# Mutating a minibinder against an SRPBCC family protein

The target is an SRPBCC family protein from an Acidimicrobiales bacterium.

Target sequence: MPDQIVVERSQHISAAPADVFAHVVDLTKWGQWSPWDSKDPNMQKTFTGDAGTVGSGYSWVGNRNVGEGRMTITDVDAPNRVTIDLEFLKPFKDHSVSELSVAQSGDGSQVTWKMITENTLMKKFMGIFKSLDKMVGPDFEKGLAGLKRITEA

Starting binder sequence: SNYPKEMKKLLKSMAKEIKKFIKKIEKKLKASGDEDESEELEEELEQLNMILIEAKEAKSDIDNGKPPQFGPFMDLFVEAFAEKQLKKKKQ

Here is the predicted structure of the unmutated complex.
């Protein structure tokens, strides 16, 4: 069995779960809140399938800062969870699964962004110097803050 | 300024540590009798050698008066090694 790393961040958002989930499940809307969109404003984006459905996808080809990769929705439990398969192709091949969960919390939502990935030898080597949580977690926090900003009235 | 000189020194130190790790993996690969383990080790070796290529290109950029450009994985390597170098100096 492969070793795994989990990175997880949560954010309270004062908006109804369905409104928040609409921005998460539709990959064409990620540019409004995702922490990575600003790193290459000229990157080529391709969207496939029906937005917000299983099998819908997003592919990008950009500069060295964003590389090349794709996301595919593999499961939807509306309005509470979407599961996304993420594959980086360049500069290095890497694979992860992201789950974005939206749960009712009072009059608003608790949103959790969880990433699960294999703890490869490269990640073990890098972990001696800096954990994946510290490398990626701040981007998740930035993205969730962006999601909060665009969904709250 | 000292930034190009400091960055080249950091890239050299990073490359040295990666080369040591590559040798460790090569020893493990040579000793391996497991096909699945061998394939995993070979994939990791390919990725580490690509990082060395990026480091060489970054040093070339600096030598040509250009700022080095890093992808997401190289940027993480550089940041992690810079952080470790600062901790060594504090001790």
């Amino acid at each position: 069995m492969p070793d795994q790393i989990v990175v997880e961040r949560s954010q309270h958002i004062s908006a109804a779960p369905a409104d928040v989930f609409a921005h998460v499940v539709d990959l064409t809307k990620w540019g409004q809140w995702s922490p990575w969109d600003s790193k290459d404003p000229n990157m080529q984006k391709t969207f496939t399938g029906d937005a917000g459905t299983v099998g819908s996808g997003y592919s990008w080809v950009g500069n060295r800062n964003v590389g090349e990769g794709r996301m595919t929705i593999t499961d939807v439990d509306a309005p509470n969870r979407v599961t996304i398969d993420l594959e980086f192709l360049k500069p290095f091949k890497d694979h992860s699964v992201s789950e974005l969960s939206v749960a009712q919390s009072g009059d608003g939502s608790q949103v959790t962004w969880k990433m699960i990935t294999e703890n490869t030898l490269m990640k073990k080597f890098m972990g001696i110097f800096k954990s994946l949580d510290k490398m990626v977690g701040p981007d998740f926090e930035k993205g969730l803050a962006g999601l909060k900003r665009i969904t709250e009235a | 300024s000292n930034y190009p000189k400091e960055m080249k020194k950091l890239l050299k130190s990073m490359a040295k540590e990666i080369k040591k790790f590559i040798k460790k993996i090569e020893k493990k690969l040579k000793a391996s009798g497991d096909e699945d383990e061998s394939e995993e080790l070979e994939e990791e070796l390919e990725q580490l050698n690509m990082i060395l290529i990026e480091a060489k290109e970054a040093k070339s950029d600096i030598d040509n008066g250009k700022p080095p450009q890093f992808g997401p994985f190289m940027d993480l390597f550089v940041e992690a090694f810079a952080e470790k170098q600062l901790k060594k100096k504090k001790q």

Nothing here is measured in a laboratory: the structures and the effects of the mutations are all computed predictions.

## The binder's helices and the loop before helix 3

Variant 1, p.Glu44Asp, is expected to enhance affinity over the starting design and becomes the working design. With glutamate at this helix 2 position, the binder cannot be placed reliably on the target. With aspartate, it can, and the side chain just grazes target Leu121 and Met122. The charge is unchanged, so the shorter side chain may simply be easier to accommodate beside these hydrophobic residues.

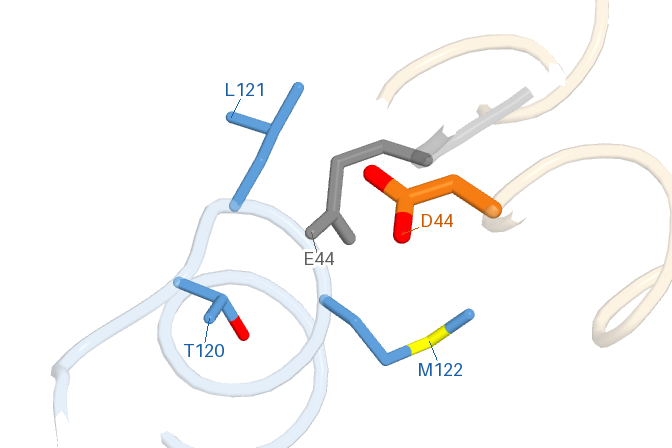
The p.Glu44Asp site, with the old side chain in gray, the new one in orange, and target Thr120, Leu121 and Met122 in blue. In every panel, a dashed line is a polar contact in that particular model; only those that persist from model to model count as bonds in the text.

Variant 2, p.Gly71His, leaves predicted binding about the same. Gly71, in the binder's loop, has only marginal contact with target Arg64 and Asn65, whereas histidine rests against Arg64. The closer contact brings no evident advantage, and glycine stays.

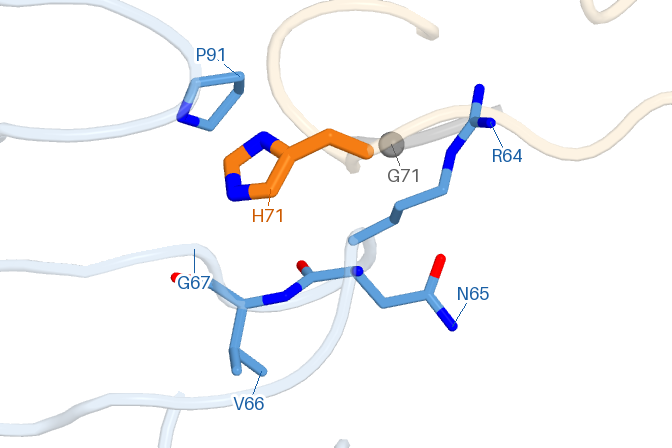
Close-up of p.Gly71His with target Arg64, Asn65, Val66, Gly67 and Pro91.

Variant 3, p.Phe21Ile, is a far poorer predicted binder and is dropped. Phe21 on binder helix 1 lies against target Leu121 and Phe125, and with isoleucine there is no dependable model of the complex. Isoleucine is still hydrophobic, which suggests that this helical patch needs the reach or flat face of the ring as well.

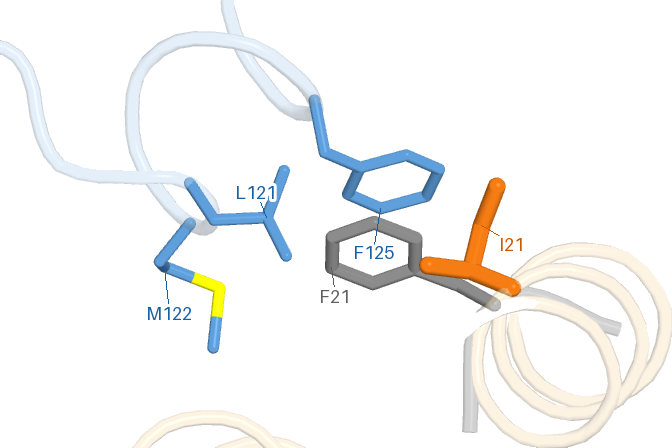
The p.Phe21Ile mutation beside target Leu121, Met122 and Phe125.

Variant 4, p.Phe73Trp, ranks about level with the working design. Phe73 on binder helix 3 meets target Phe88, Pro91 and Phe92. Tryptophan keeps Pro91 and Phe92 but gives up Phe88, while binder Pro72 gains contact with target Pro91. The larger ring appears to redistribute the packing without improving it, and it is not adopted.

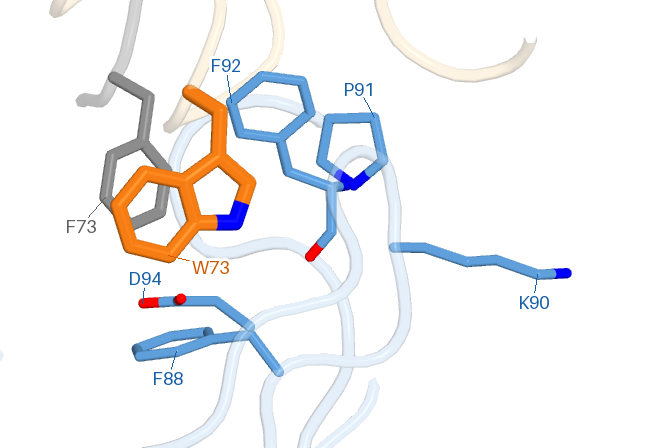
Target Phe88, Lys90, Pro91, Phe92 and Asp94 around p.Phe73Trp.

## The start of helix 3 and the face of helix 2

Variant 5, p.Pro72Met, is favored by the calculation and is carried forward. At the start of binder helix 3, proline sits against target Asn65. Methionine instead contacts target Phe88, and its backbone forms a hydrogen bond with the backbone of target Arg64. Proline has no amide hydrogen to donate, so replacing it may be what permits this bond. The gain comes even though binder Ala80 loses contact with target Phe129 and Lys130.

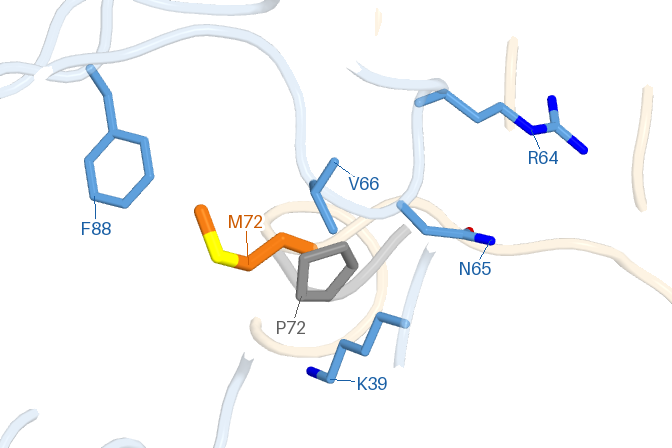
Close-up of p.Pro72Met with target Lys39, Arg64, Asn65, Val66 and Phe88.

With variant 6, p.Leu48Tyr, predicted binding is weaker. Leu48 on binder helix 2 nestles against target Met122, while the tyrosine variant finds no convincing position on the target. A bulkier, rigid ring with a polar tip probably fits poorly in the space that leucine fills. Leucine is retained.

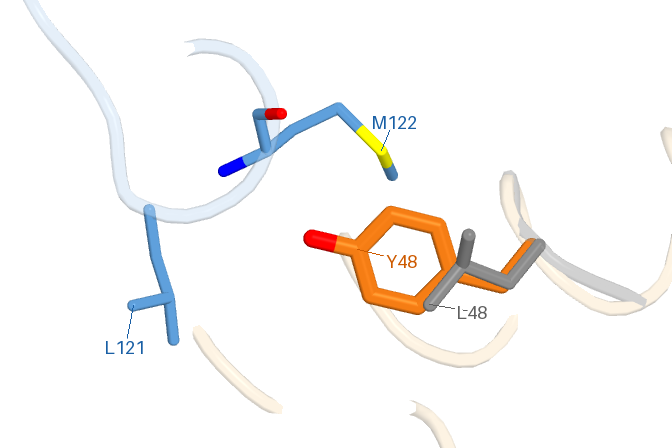
The p.Leu48Tyr mutation shown with target Leu121 and Met122.

Variant 7, p.Gly71Ile, ranks worse and is set aside. Where glycine only brushes target Arg64 and Asn65, isoleucine presses against Arg64, Pro91 and Phe92. Binder Ile25, Met50 and Phe73 also gain contacts with target Leu121, Pro91 and Met135, respectively. However, binder Glu43 loses its salt bridge to target Lys93, and binder Glu17 and Glu83 lose their respective packing against target Phe129 and Lys130. Such scattered changes suggest that the whole binder shifts, at a cost the new packing does not repay.

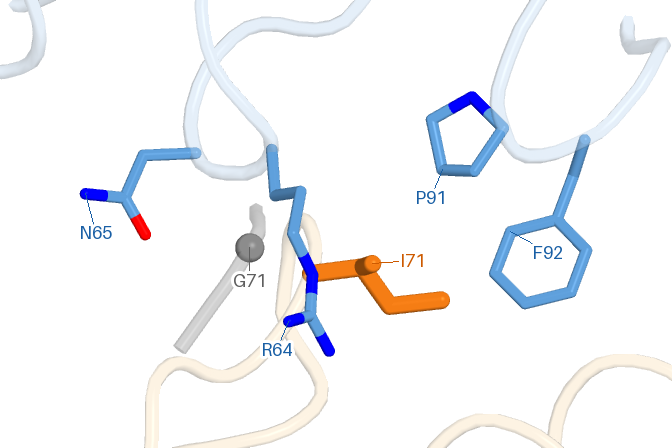
The p.Gly71Ile site with target Arg64, Asn65, Pro91 and Phe92.

Variant 8, p.Gln47Ala, is a better predicted binder and takes over as the working design. Both side chains at this helix 2 position lie against target Phe92, and binder Ala80 now regains its contact with target Phe129. Alanine is small, nonpolar and well suited to a helix, so it plausibly offers the aromatic ring a better surface than the long, polar glutamine does.

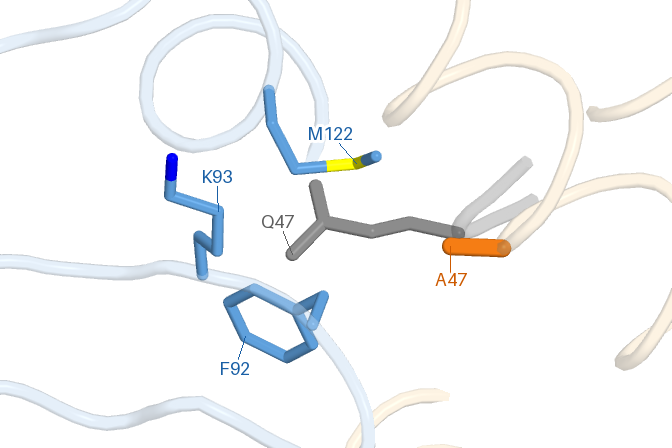
Target Phe92, Lys93 and Met122 near p.Gln47Ala.

## Acidic and aromatic side chains of the binder

Variant 9, p.Glu43Lys, is expected to reduce affinity sharply. Glu43 on binder helix 2 lies along target Lys93 and forms a salt bridge with it. After the charge reversal, the binder's placement becomes uncertain. The likely cause is that an attraction has turned into a repulsion between two lysines, and the working design keeps its glutamate.

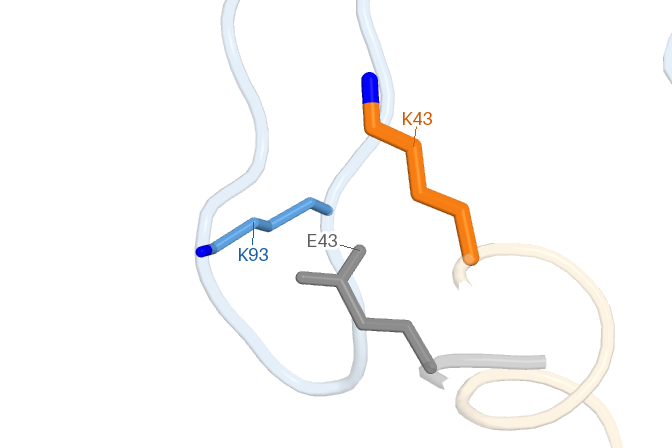
Close-up of p.Glu43Lys with target Lys93.

Variant 10, p.Phe70His, is disfavored by the calculation and is not kept. Either ring at this loop position only skims target Arg64 and Asn65, so the direct contacts do not explain the result. Elsewhere, binder Met72 loses its backbone hydrogen bond to target Arg64, and binder Phe21 loses contact with target Met122. Phenylalanine may help hold the loop in a shape that supports the nearby bond.

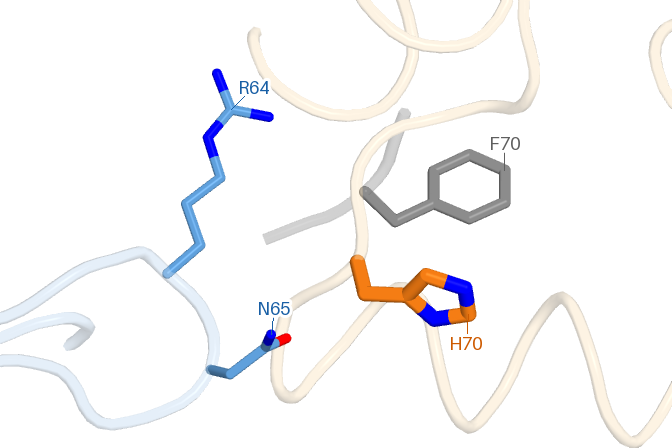
The p.Phe70His mutation beside target Arg64 and Asn65.

For variant 11, p.Glu17Leu, predicted binding is weaker, so glutamate remains. Both residues at this helix 1 position contact target Phe129. With leucine, binder Phe73 reaches target Met126 and binder Phe77 reaches target Phe129, but binder Phe21 parts from target Met122. Target Lys134 loses both a salt bridge with binder Glu83 and a like-charged neighbor, binder Lys87. These mixed changes give no clear cause, although they show that a more hydrophobic partner for an aromatic residue does not always improve the prediction.

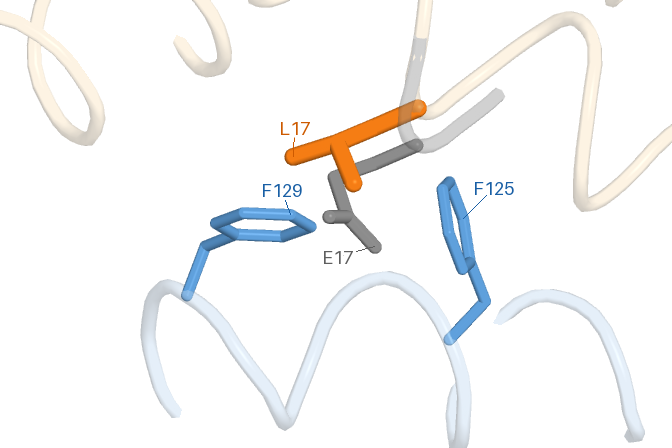
The p.Glu17Leu site with target Phe125 and Phe129.

Variant 12, p.Phe21Val, ranks far worse and is discarded. In the working design, binder Phe21 now spans target Leu121, Met122 and Phe125. Valine, like isoleucine earlier, leaves no trustworthy bound arrangement. Both replacements are smaller than phenylalanine and branch close to the backbone, so neither seems able to cover this patch from helix 1.

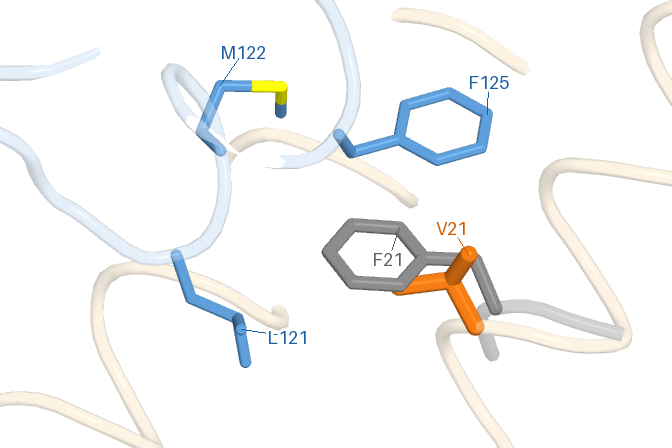
Target Leu121, Met122 and Phe125 around p.Phe21Val.

## The target's Arg64 loop and hydrophobic surface

Variant 13, p.Ala58Asp, is expected to enhance affinity, and the mutation joins the working design. Ala58 on binder helix 2 has no consistent contact with the target, whereas aspartate forms a salt bridge with target Arg64. That arginine also gains packing from binder Gln69 and a hydrogen bond from the backbone of binder Phe70, and binder Phe73 picks up target Met126.

At the far end of helix 3, binder Lys84 loses its packing against target Phe129. Binder Glu83 no longer pairs with target Lys134, and the like charge of binder Lys87 is no longer close to that lysine. The tighter arrangement around Arg64 appears to outweigh what is lost.

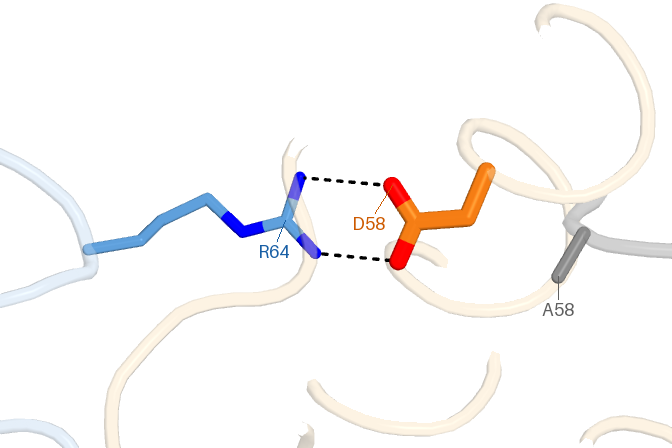
Close-up of p.Ala58Asp with target Arg64.

With variant 14, p.Phe73Met + p.Phe81Leu, predicted binding is stronger, and both helix 3 mutations are carried forward. Binder Met73 keeps the old ring's contacts with target Pro91, Phe92 and Met126, and binder Leu81 likewise keeps target Phe129. Slimmer hydrophobic side chains may settle more easily here, but the unchanged partners do not explain the gain. Because the mutations arrive together, neither can be credited alone.

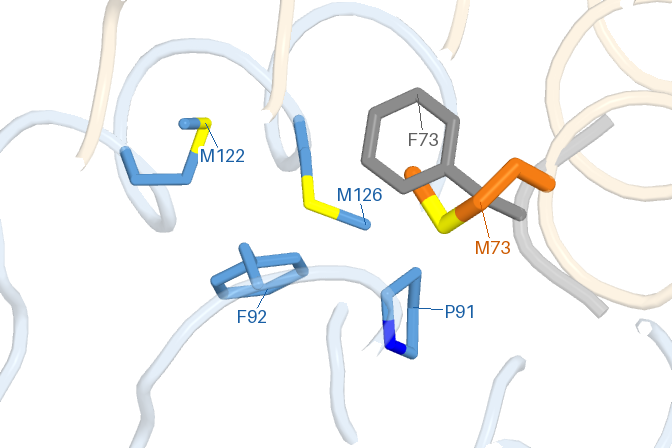
The p.Phe73Met mutation with target Pro91, Phe92, Met122 and Met126.

Variant 15, p.Gly71Ala, is strongly disfavored by the calculation, and glycine stays. Binder Gly71 still makes only glancing contact with target Arg64 and Asn65, yet adding a methyl group leaves the complex poorly defined. The loop may benefit from glycine's backbone freedom, but that cannot be a strict requirement, since histidine is tolerated in an earlier working design. Neither size nor contacts account for all the results at this position.

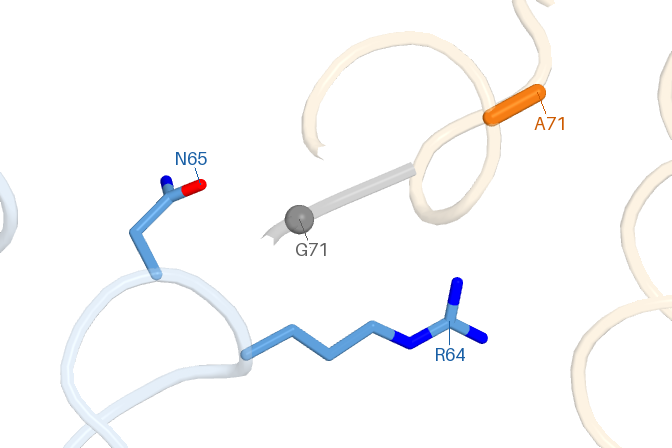
The p.Gly71Ala mutation shown with target Arg64 and Asn65.

Variant 16, p.Leu76Ile, has no appreciable effect on predicted affinity. On binder helix 3, leucine and isoleucine both contact target Met126, Lys130 and Met135. The site seems to accept either branching pattern in a hydrophobic side chain of this size. The working design keeps leucine.

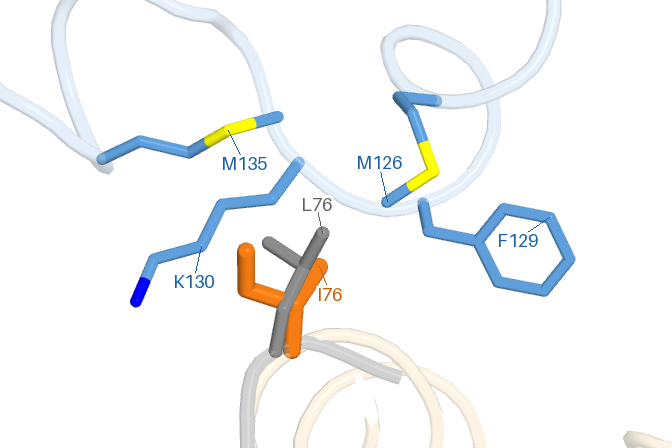
Target Met126, Phe129, Lys130 and Met135 around p.Leu76Ile.

Variant 17, p.Lys28Leu, ranks about the same and is not taken up. Lys28 on binder helix 1 leans against target Leu121, presumably through its long hydrocarbon stem, while leucine scarcely reaches it. Loosening this contact has little apparent cost, so it probably contributes only modestly.

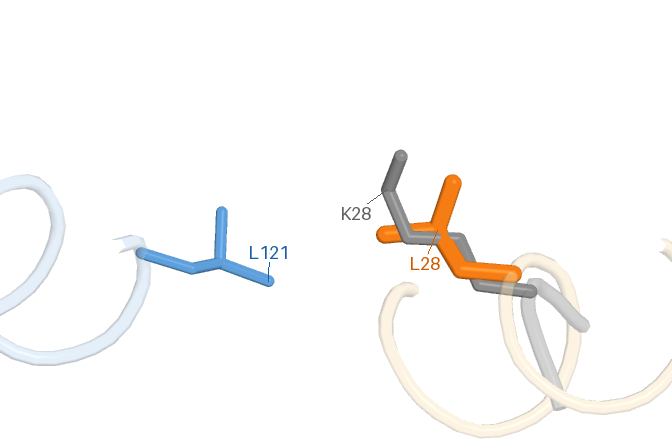
Close-up of p.Lys28Leu with target Leu121.

## The whole interface

The best design overall is variant 14, which carries p.Glu44Asp + p.Gln47Ala + p.Ala58Asp + p.Pro72Met + p.Phe73Met + p.Phe81Leu. It ranks far better than the starting design, and its interface is predicted with confidence.

Final binder sequence: SNYPKEMKKLLKSMAKEIKKFIKKIEKKLKASGDEDESEELEEDLEALNMILIEAKEDKSDIDNGKPPQFGMMMDLFVEALAEKQLKKKKQ

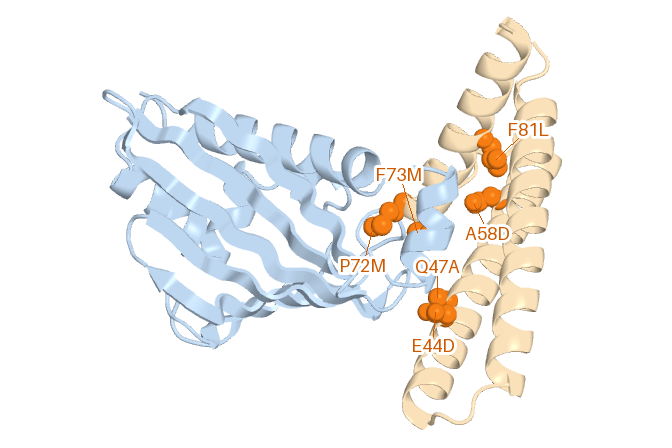
The final complex, with the target in pale blue, the binder in pale orange, and the side chains that differ from the start as orange spheres.

The predictions favor a binder that covers the target's hydrophobic helical surface with nonpolar side chains of suitable shape. The clearest preference is for the aromatic ring of binder Phe21 against target Leu121, Met122 and Phe125, with binder Leu48 also meeting Met122. Binder Ile18, Phe77, Ala80 and Leu81 extend the cover over target Phe125 and Phe129, and either leucine or isoleucine serves at binder position 76. Beside target Met122, aspartate is preferred to glutamate at binder position 44. Around target Pro91 and Phe92, the calculation favors a small alanine at binder position 47 and accepts several large hydrophobic residues at 73, where methionine is tested only together with Leu81.

At the target's positively charged loop residues, the predictions favor acidic partners and backbone hydrogen bonds. Binder Glu43 pairs with target Lys93, and binder Asp58 with target Arg64. The final model also pairs binder Glu54 and Glu57 with Arg64, and binder Glu79 with target Lys130, although no variant tests those glutamates. Binder Phe70 and Met72 hold Arg64 through their backbones, and no replacement improves on Gly71 between them.

The binder changes to avoid, by these predictions, are smaller branched residues at 21, a positive charge at 43, tyrosine at 48, leucine at 17, histidine at 70, alanine or isoleucine at 71, and a return to proline at 72. Added bulk or hydrophobicity is no sure route to stronger predicted binding, which seems to depend more on close fit, matched charges and a backbone free to bond with target Arg64.